# Side-chain edits in a minibinder against the Puccinia cytochrome c oxidase copper chaperone

The site on the cytochrome c oxidase copper chaperone from Puccinia posed a problem of mixed chemistry. Acidic, basic and hydrophobic side chains lay close together on a helix, flanked by loops containing proline, cysteine and further charges. A binder had to cover nonpolar surface without leaving buried charges short of partners.

Target sequence: MEAAQTQKVRTPPPEKLKPCCACPETKRVRDDCFLRYGPPDESKESTIKCAELIAAHRACMAQHGFNI

Starting minibinder, 93 residues: MDEKIKLLFIYSLFDDGSDAEDIKEIILYDYKNGLLKEFKKLLDELSDSDESPEEVRSLIEEFAKKNGKSQEEVDKFMKAYELALEEIRELKQ

Here is the predicted structure of the unmutated complex.
Amino acid sequence: MEAAQTQKVRTPPPEKLKPCCACPETKRVRDDCFLRYGPPDESKESTIKCAELIAAHRACMAQHGFNI
Amino acid sequence: MDEKIKLLFIYSLFDDGSDAEDIKEIILYDYKNGLLKEFKKLLDELSDSDESPEEVRSLIEEFAKKNGKSQEEVDKFMKAYELALEEIRELKQ
Repeated sequence: MEAAQTQKVRTPPPEKLKPCCACPETKRVRDDCFLRYGPPDESKESTIKCAELIAAHRACMAQHGFNI
Repeated sequence: MDEKIKLLFIYSLFDDGSDAEDIKEIILYDYKNGLLKEFKKLLDELSDSDESPEEVRSLIEEFAKKNGKSQEEVDKFMKAYELALEEIRELKQ
């Protein structure tokens, strides 16, 4: 049943659940890791050390329907 | 450290937001709720700077090249960023 492609069922976004607010904890720990180890494009350390936190935030956002 | 914080902020926004309205809301959330004080302080400073749109655009374009983001995504980010900063300035008034 792939009929939901056009509507996405949820055209109007709920005010309570937006990308800003869906995954605040994973966003915070990811960003804190970046502050600690530097930006991923400048630091191999950040890319390696923060990889799990990046993936966790991406997975959390995906659970709410936000594909990042 | 200001340059690093700017790059980290840009990185987080590109991954979190898919359109200009979402990106604007994310910036406002970071400013109002202050989950990371470094981002709130950064936005406070950027909203007071007439030079920040030019600085941020240069960083975003560089980031976009490294991360495979399109020029359309860069333009959406810049529009959202400037709108968010105007709202922040209004909050400070």

Every effect reported here rests on a computed assessment of a predicted interface, so neither structures nor outcomes were measured.

(1) The first round changed L to E at position 7 and L to G at position 8 in binder helix 1, and I to Y at position 26 in helix 2. The modelled interface was about as good as before, and the starting design was retained. Binder Y26 kept the contacts with target P19 and C20, reached target K27 and hydrogen-bonded to the P19 backbone. Binder E7 still lay against target P39 but brought negative charge near target E42, while G8 only grazed the target. The binder also shifted, and gains and penalties may have cancelled.

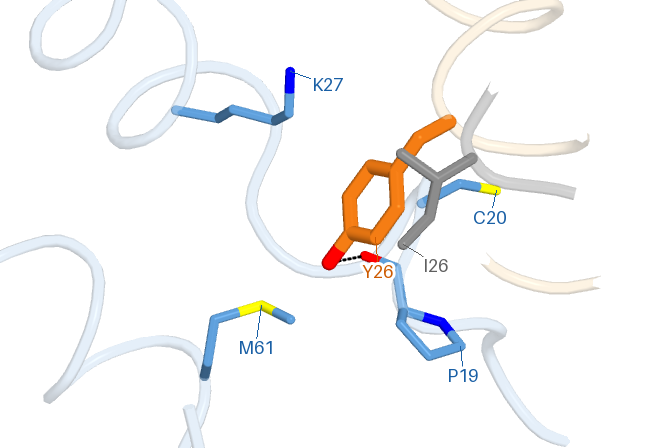
I to Y at position 26, with the old side chain in gray, the new one in orange, and target P19, C20, K27 and M61 in blue. Only one of the repeated predictions is pictured each time, with dashes for its possible hydrogen bonds; only those that persist from model to model count as bonds in the text.

(2) The edits were L to V at position 8, E to D at position 25 in helix 2, and E to A at position 86 in helix 5. The combination was computed to be favorable and was carried forward. Binder L8 had made no stable contact, whereas V8 nestled against target F34, L35 and P39. Binder D25 turned marginal contacts into a salt bridge with target K18 and packing against C20, and binder Y11 gained target P39 and D41. Position 86 stayed outside the interface.

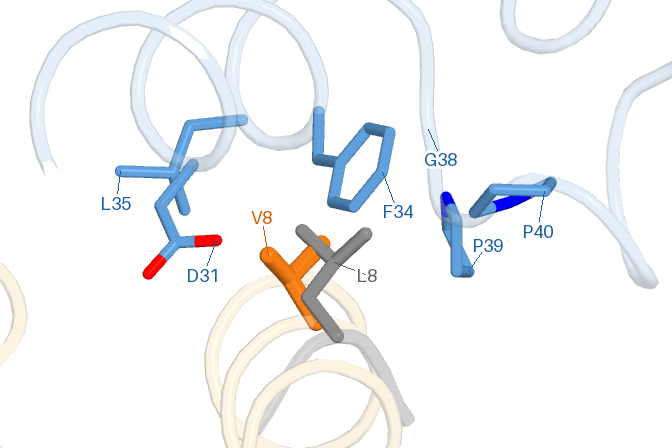
L to V at position 8, with target residues including F34, L35 and P39.

(3) V to L at position 8, made alone, was predicted to impair binding greatly, so valine stayed. With leucine, the binder could no longer be placed confidently on the target. This reversal isolated the value of V8 and suggested that its compact, branched shape fitted target F34, L35 and P39 better than a longer hydrophobic side chain.

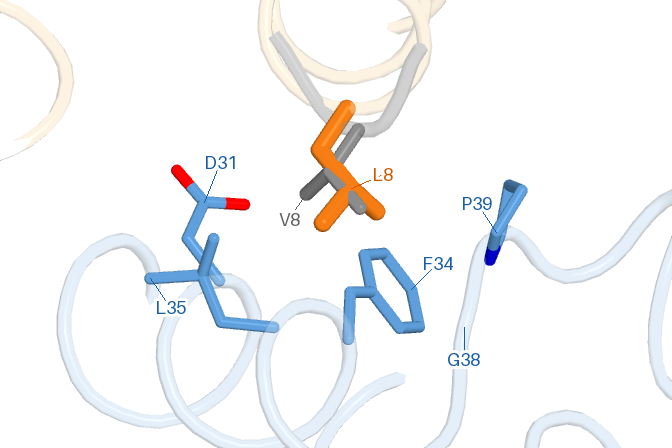
V to L at position 8, beside target D31, F34, L35, G38 and P39.

(4) L to W at position 36, in a binder loop, was paired with N to T at position 67 in helix 4. The modelled interface deteriorated relative to the best design so far. The tryptophan covered the same target residues as leucine, R28, D31 and D32, so its bulk brought no new partner. Binder T67 met target D41 more firmly, but binder Y11 lost target P39. The cost could not be assigned to either edit.

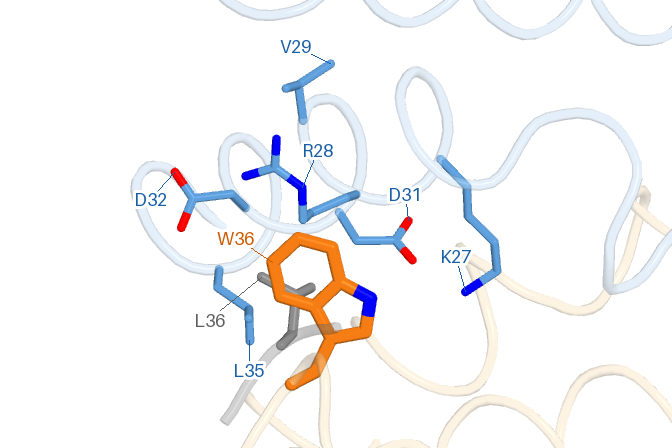
L to W at position 36, with target residues including R28, D31 and D32.

(5) Y to R at position 29 in helix 2 was computed to be unfavorable and was discarded. The tyrosine had rested on target C20, C21 and P24, whereas arginine only brushed the cysteines. A broad ring probably suited this largely nonpolar patch better than a flexible, charged chain.

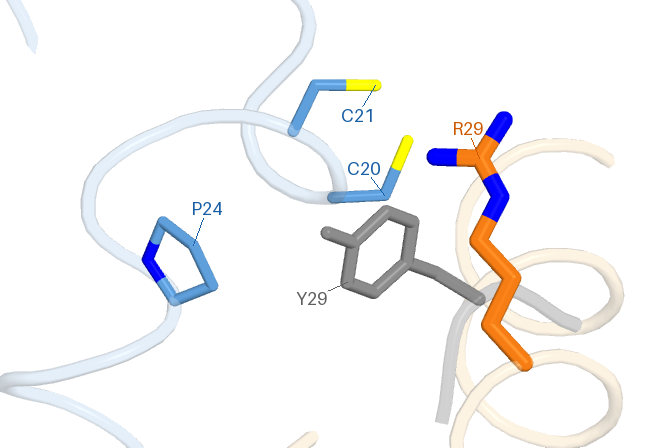
Y to R at position 29, beside target C20, C21 and P24.

(6) This round combined S to H at position 12 in helix 1 with D to A at position 22 and Y to M at position 29 in helix 2. The set was predicted to impair binding and was dropped. Binder H12 hydrogen-bonded to target K27 and D31, which serine had hardly reached, and binder D16 paired with K27. However, binder A22 lost target P19, and binder M29 held none of the tyrosine's contacts. Binder D25 also left target C20, and binder D30 lost its salt bridge to target K27. The losses along helix 2 apparently outweighed the gains along helix 1.

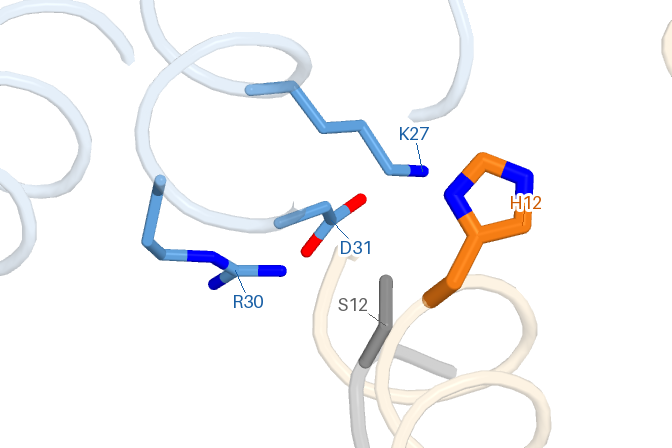
S to H at position 12, with target K27, R30 and D31.

(7) D to Q at position 15 in helix 1 was predicted to improve binding greatly, giving a new best design so far. The aspartate had skimmed target I68, and glutamine made similarly faint contact with target R30, R58 and I68. Elsewhere, binder F63 and N67 settled against target D41. The direct contacts hardly explained so large an effect, although removing a negative charge from an acidic stretch of the binder may have helped.

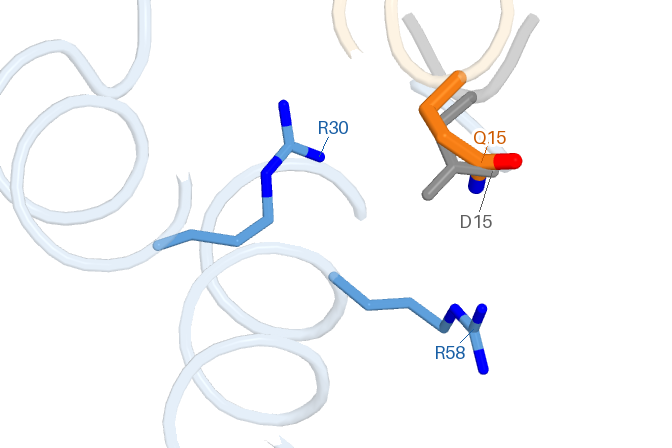
D to Q at position 15, with target R30 and R58.

(8) The edits were K to R at position 4 in helix 1, D to T at position 19 in a loop, and K to M at position 92 in helix 5. The modelled interface deteriorated sharply, and the set was rejected. Binder R4 preserved the lysine's hydrogen bonds to the backbone of target L35 and R36 and extended its packing from L35 to G38. Positions 19 and 92 had no stable target contact before or after, so the contacts left the decline unexplained.

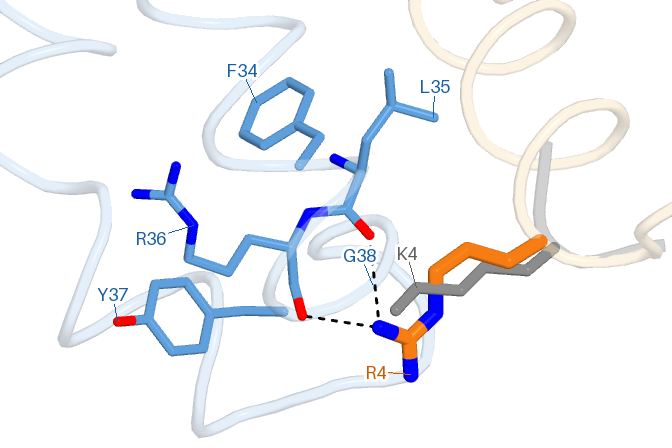
K to R at position 4, with target residues F34 through G38.

(9) K to R at position 4 recurred, now with K to R at position 66 in helix 4. The pair was computed to be favorable, and both edits were carried forward. Binder R4 again added target G38. Binder K66 had formed a salt bridge only with target E42, whereas R66 bridged both D41 and E42, plausibly because its broad guanidinium group could serve adjacent carboxylates. Binder L35 gained target E25, while binder Y29 lost target P24 and binder F39 lost target L35. Neither edit was tested alone.

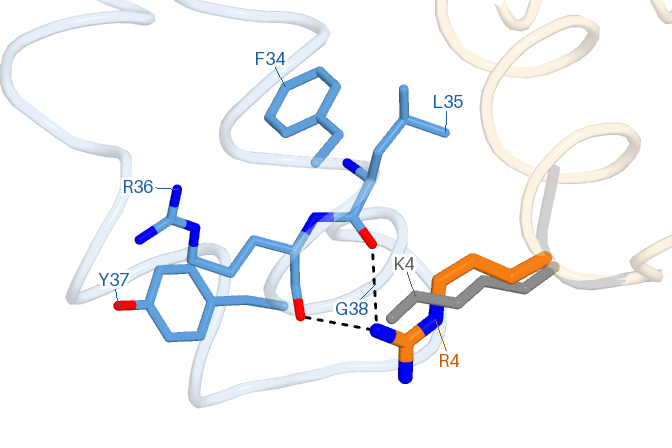
K to R at position 4, beside target residues including L35, R36 and G38.

(10) F to Y at position 39 in helix 3 left predicted binding essentially unchanged and was not adopted. Both rings lay against target D31, and the new hydroxyl added a hydrogen bond to it. Binder L35 meanwhile exchanged target E25 for K27. The added bond may merely have repaid the cost of removing water from its polar partners.

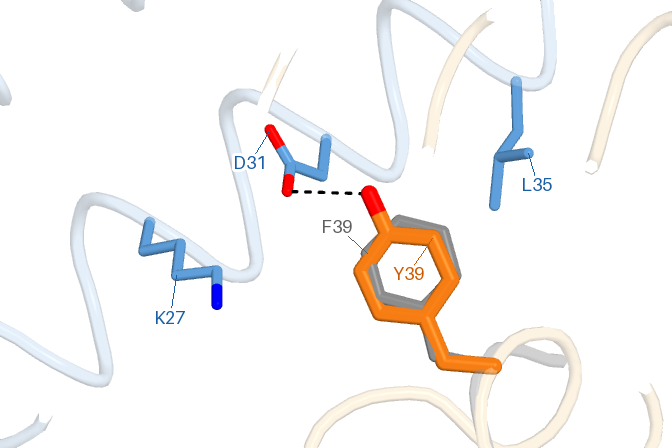
F to Y at position 39, with target K27, D31 and L35.

(11) S to A at position 12 came with D to E at position 22 and Y to F at position 31, both in helix 2. The set was computed to be strongly unfavorable and was discarded. In the best design so far, binder S12 hydrogen-bonded to target R30 and D31, which the alanine side chain could not do. Binder E22 retained target P19, and position 31 remained off the interface. The missing serine hydroxyl was the likeliest cause, although binder R4 and L35 also lost some packing.

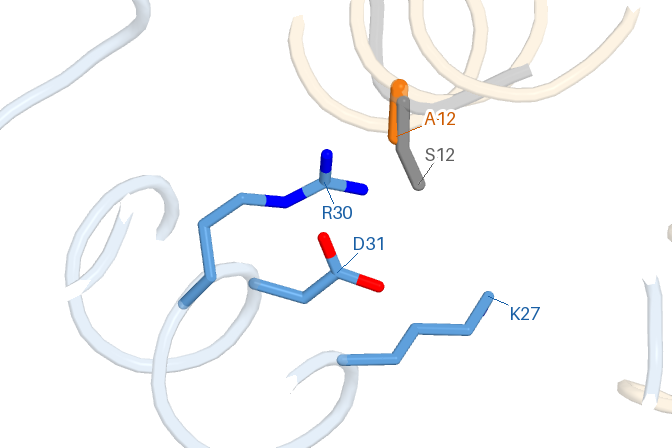
S to A at position 12, with target K27, R30 and D31.

(12) S to A at position 12, together with Y to E at position 29, was predicted to impair binding severely, and neither was kept. The hydrogen bonds to target R30 and D31 vanished again. Binder E29 still lay against target C20 and C21, but placed a charge on a patch that presumably preferred a ring. Binder R4 also lost its hold on target L35, and binder Y11 lost target P39.

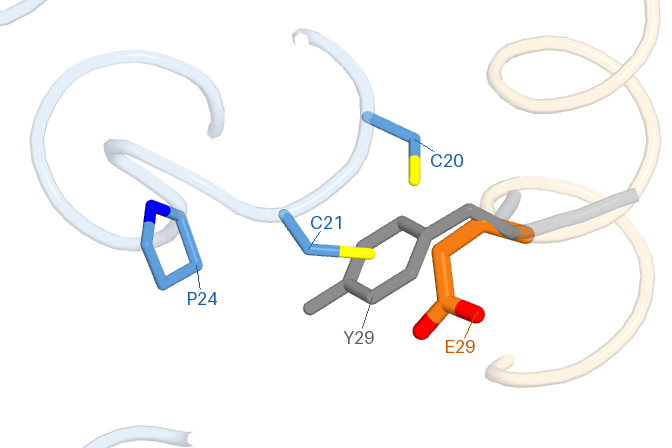
Y to E at position 29, with target C20, C21 and P24.

(13) This round changed Y to I at position 11 and Q to L at position 15 in helix 1, and R to F at position 66. The modelled interface deteriorated greatly, leaving the best design so far in place. Binder Y11 had spanned target F34, P39, P40 and D41, but isoleucine reached only the prolines. Binder F66 could not form the salt bridges to target D41 and E42, and binder S12 lost its hydrogen bonds. New packing of binder L15 against target R30 and F34 evidently did not compensate.

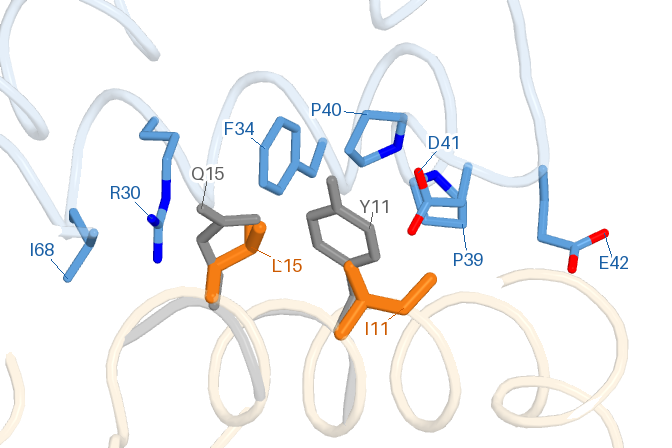
Y to I at position 11 and Q to L at position 15, with target residues including R30, F34, P39, P40 and D41.

(14) A to V at position 20 in helix 2, with F to Y at position 39, was computed to be about neutral, and neither edit was retained. Position 20 made no lasting target contact in either form. Binder Y39 again hydrogen-bonded to target D31 without evident benefit.

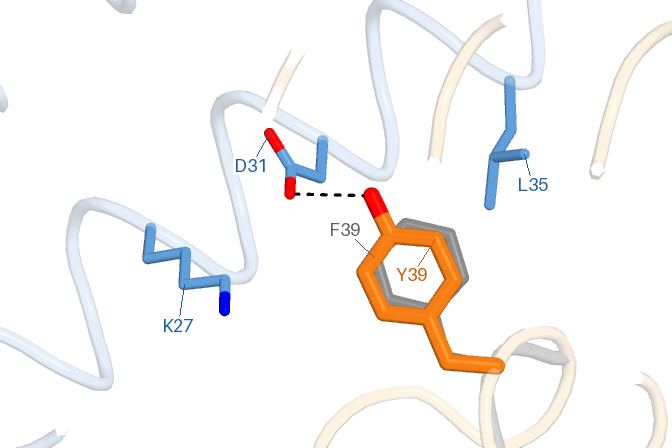
F to Y at position 39, beside target K27, D31 and L35.

(15) F to L at position 9 in helix 1 accompanied Y to E at position 29. The pair was predicted to impair binding greatly and was dropped. Binder E29 left target C20 and only grazed C21. The binder shifted, bringing its D16 onto target P19 while its R4 lost the backbone bonds to target L35 and R36. Position 9 had no stable target contact, so any contribution from it was probably indirect, through the binder's own packing.

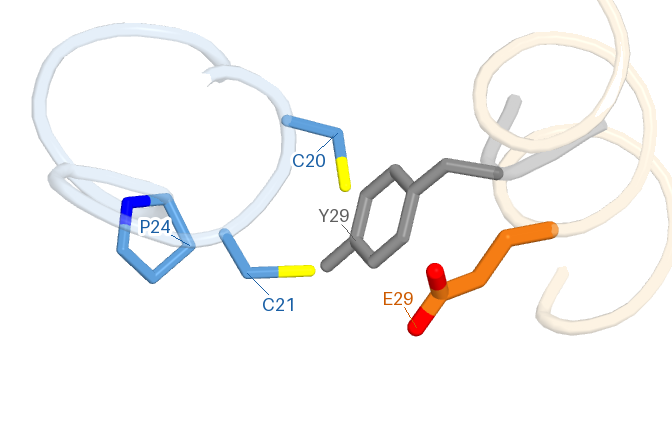
Y to E at position 29, beside target C20, C21 and P24.

(16) Y to T at position 29 and R to I at position 66 were together computed to be strongly unfavorable and were rejected. The short threonine scarcely reached target C20 and C21, and isoleucine gave up the salt bridges to target D41 and E42. Binder F39 regained target L35, but binder R4 and L35 lost packing. Loosening the contacts with both target loops probably accounted for the decline.

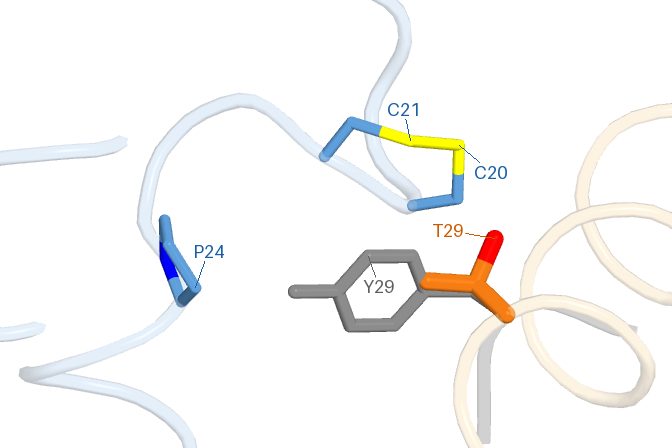
Y to T at position 29, with target C20, C21 and P24.

(17) The edits were R to I at position 4, L to P at position 36, and R to E at position 66. The modelled interface deteriorated severely, and none was kept. Binder I4 lost all of the arginine's contacts, and binder P36 retained target L35 but left R28, D31 and D32. Binder E66 made no stable contact, as expected of an acid facing target D41 and E42, and binder D30 came close to the like charge of target D31. Any of these changes could have contributed.

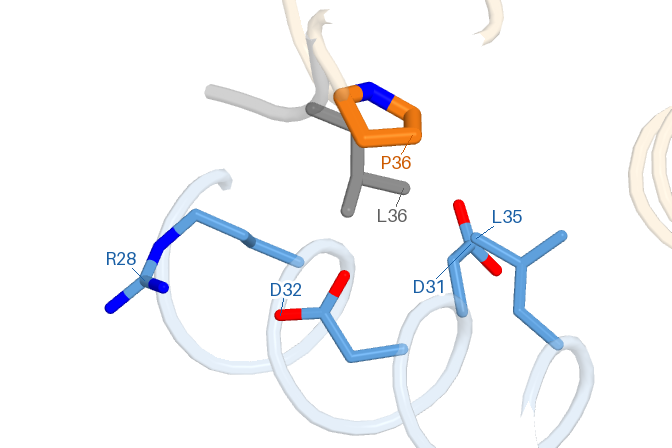
L to P at position 36, with target R28, D31, D32 and L35.

The best design overall came from round 9 and carried the new residues R4, V8, Q15, D25, R66 and A86. Its interface was modelled with confidence, and it was predicted to bind far better than the starting design.

Final sequence: MDERIKLVFIYSLFQDGSDAEDIKDIILYDYKNGLLKEFKKLLDELSDSDESPEEVRSLIEEFAKRNGKSQEEVDKFMKAYELALAEIRELKQ

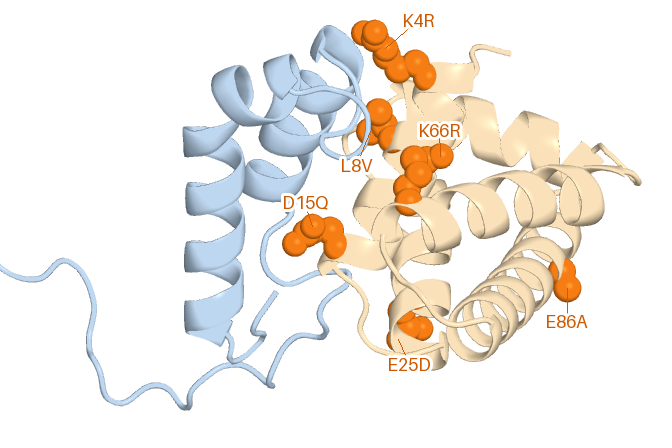
The final complex, with the target in pale blue, the binder in pale orange, and side chains that differ from the start as orange spheres.

Taken together, the predictions favored well-fitted nonpolar contacts surrounded by complementary polar groups. Single edits gave the clearest evidence: compact valine at binder position 8 against target F34, L35 and P39, tyrosine at binder position 29 over target C20 and C21, and neutral glutamine rather than aspartate at binder position 15. Combined edits suggested keeping the ring of binder Y11 across target F34 and the following loop, the small hydroxyl side chain of binder S12 at target R30 and D31, and binder L36 against the target helix. They also supported binder R4 as a donor to the backbone of target L35 and R36, binder D25 opposite target K18, and binder R66 opposite target D41 and E42.

The predictions disfavored leucine at binder position 8, and every design that replaced binder Y29, S12 or L36 or removed the positive charge at position 66. An extra hydrogen bond from binder position 39 to target D31 brought no computed gain.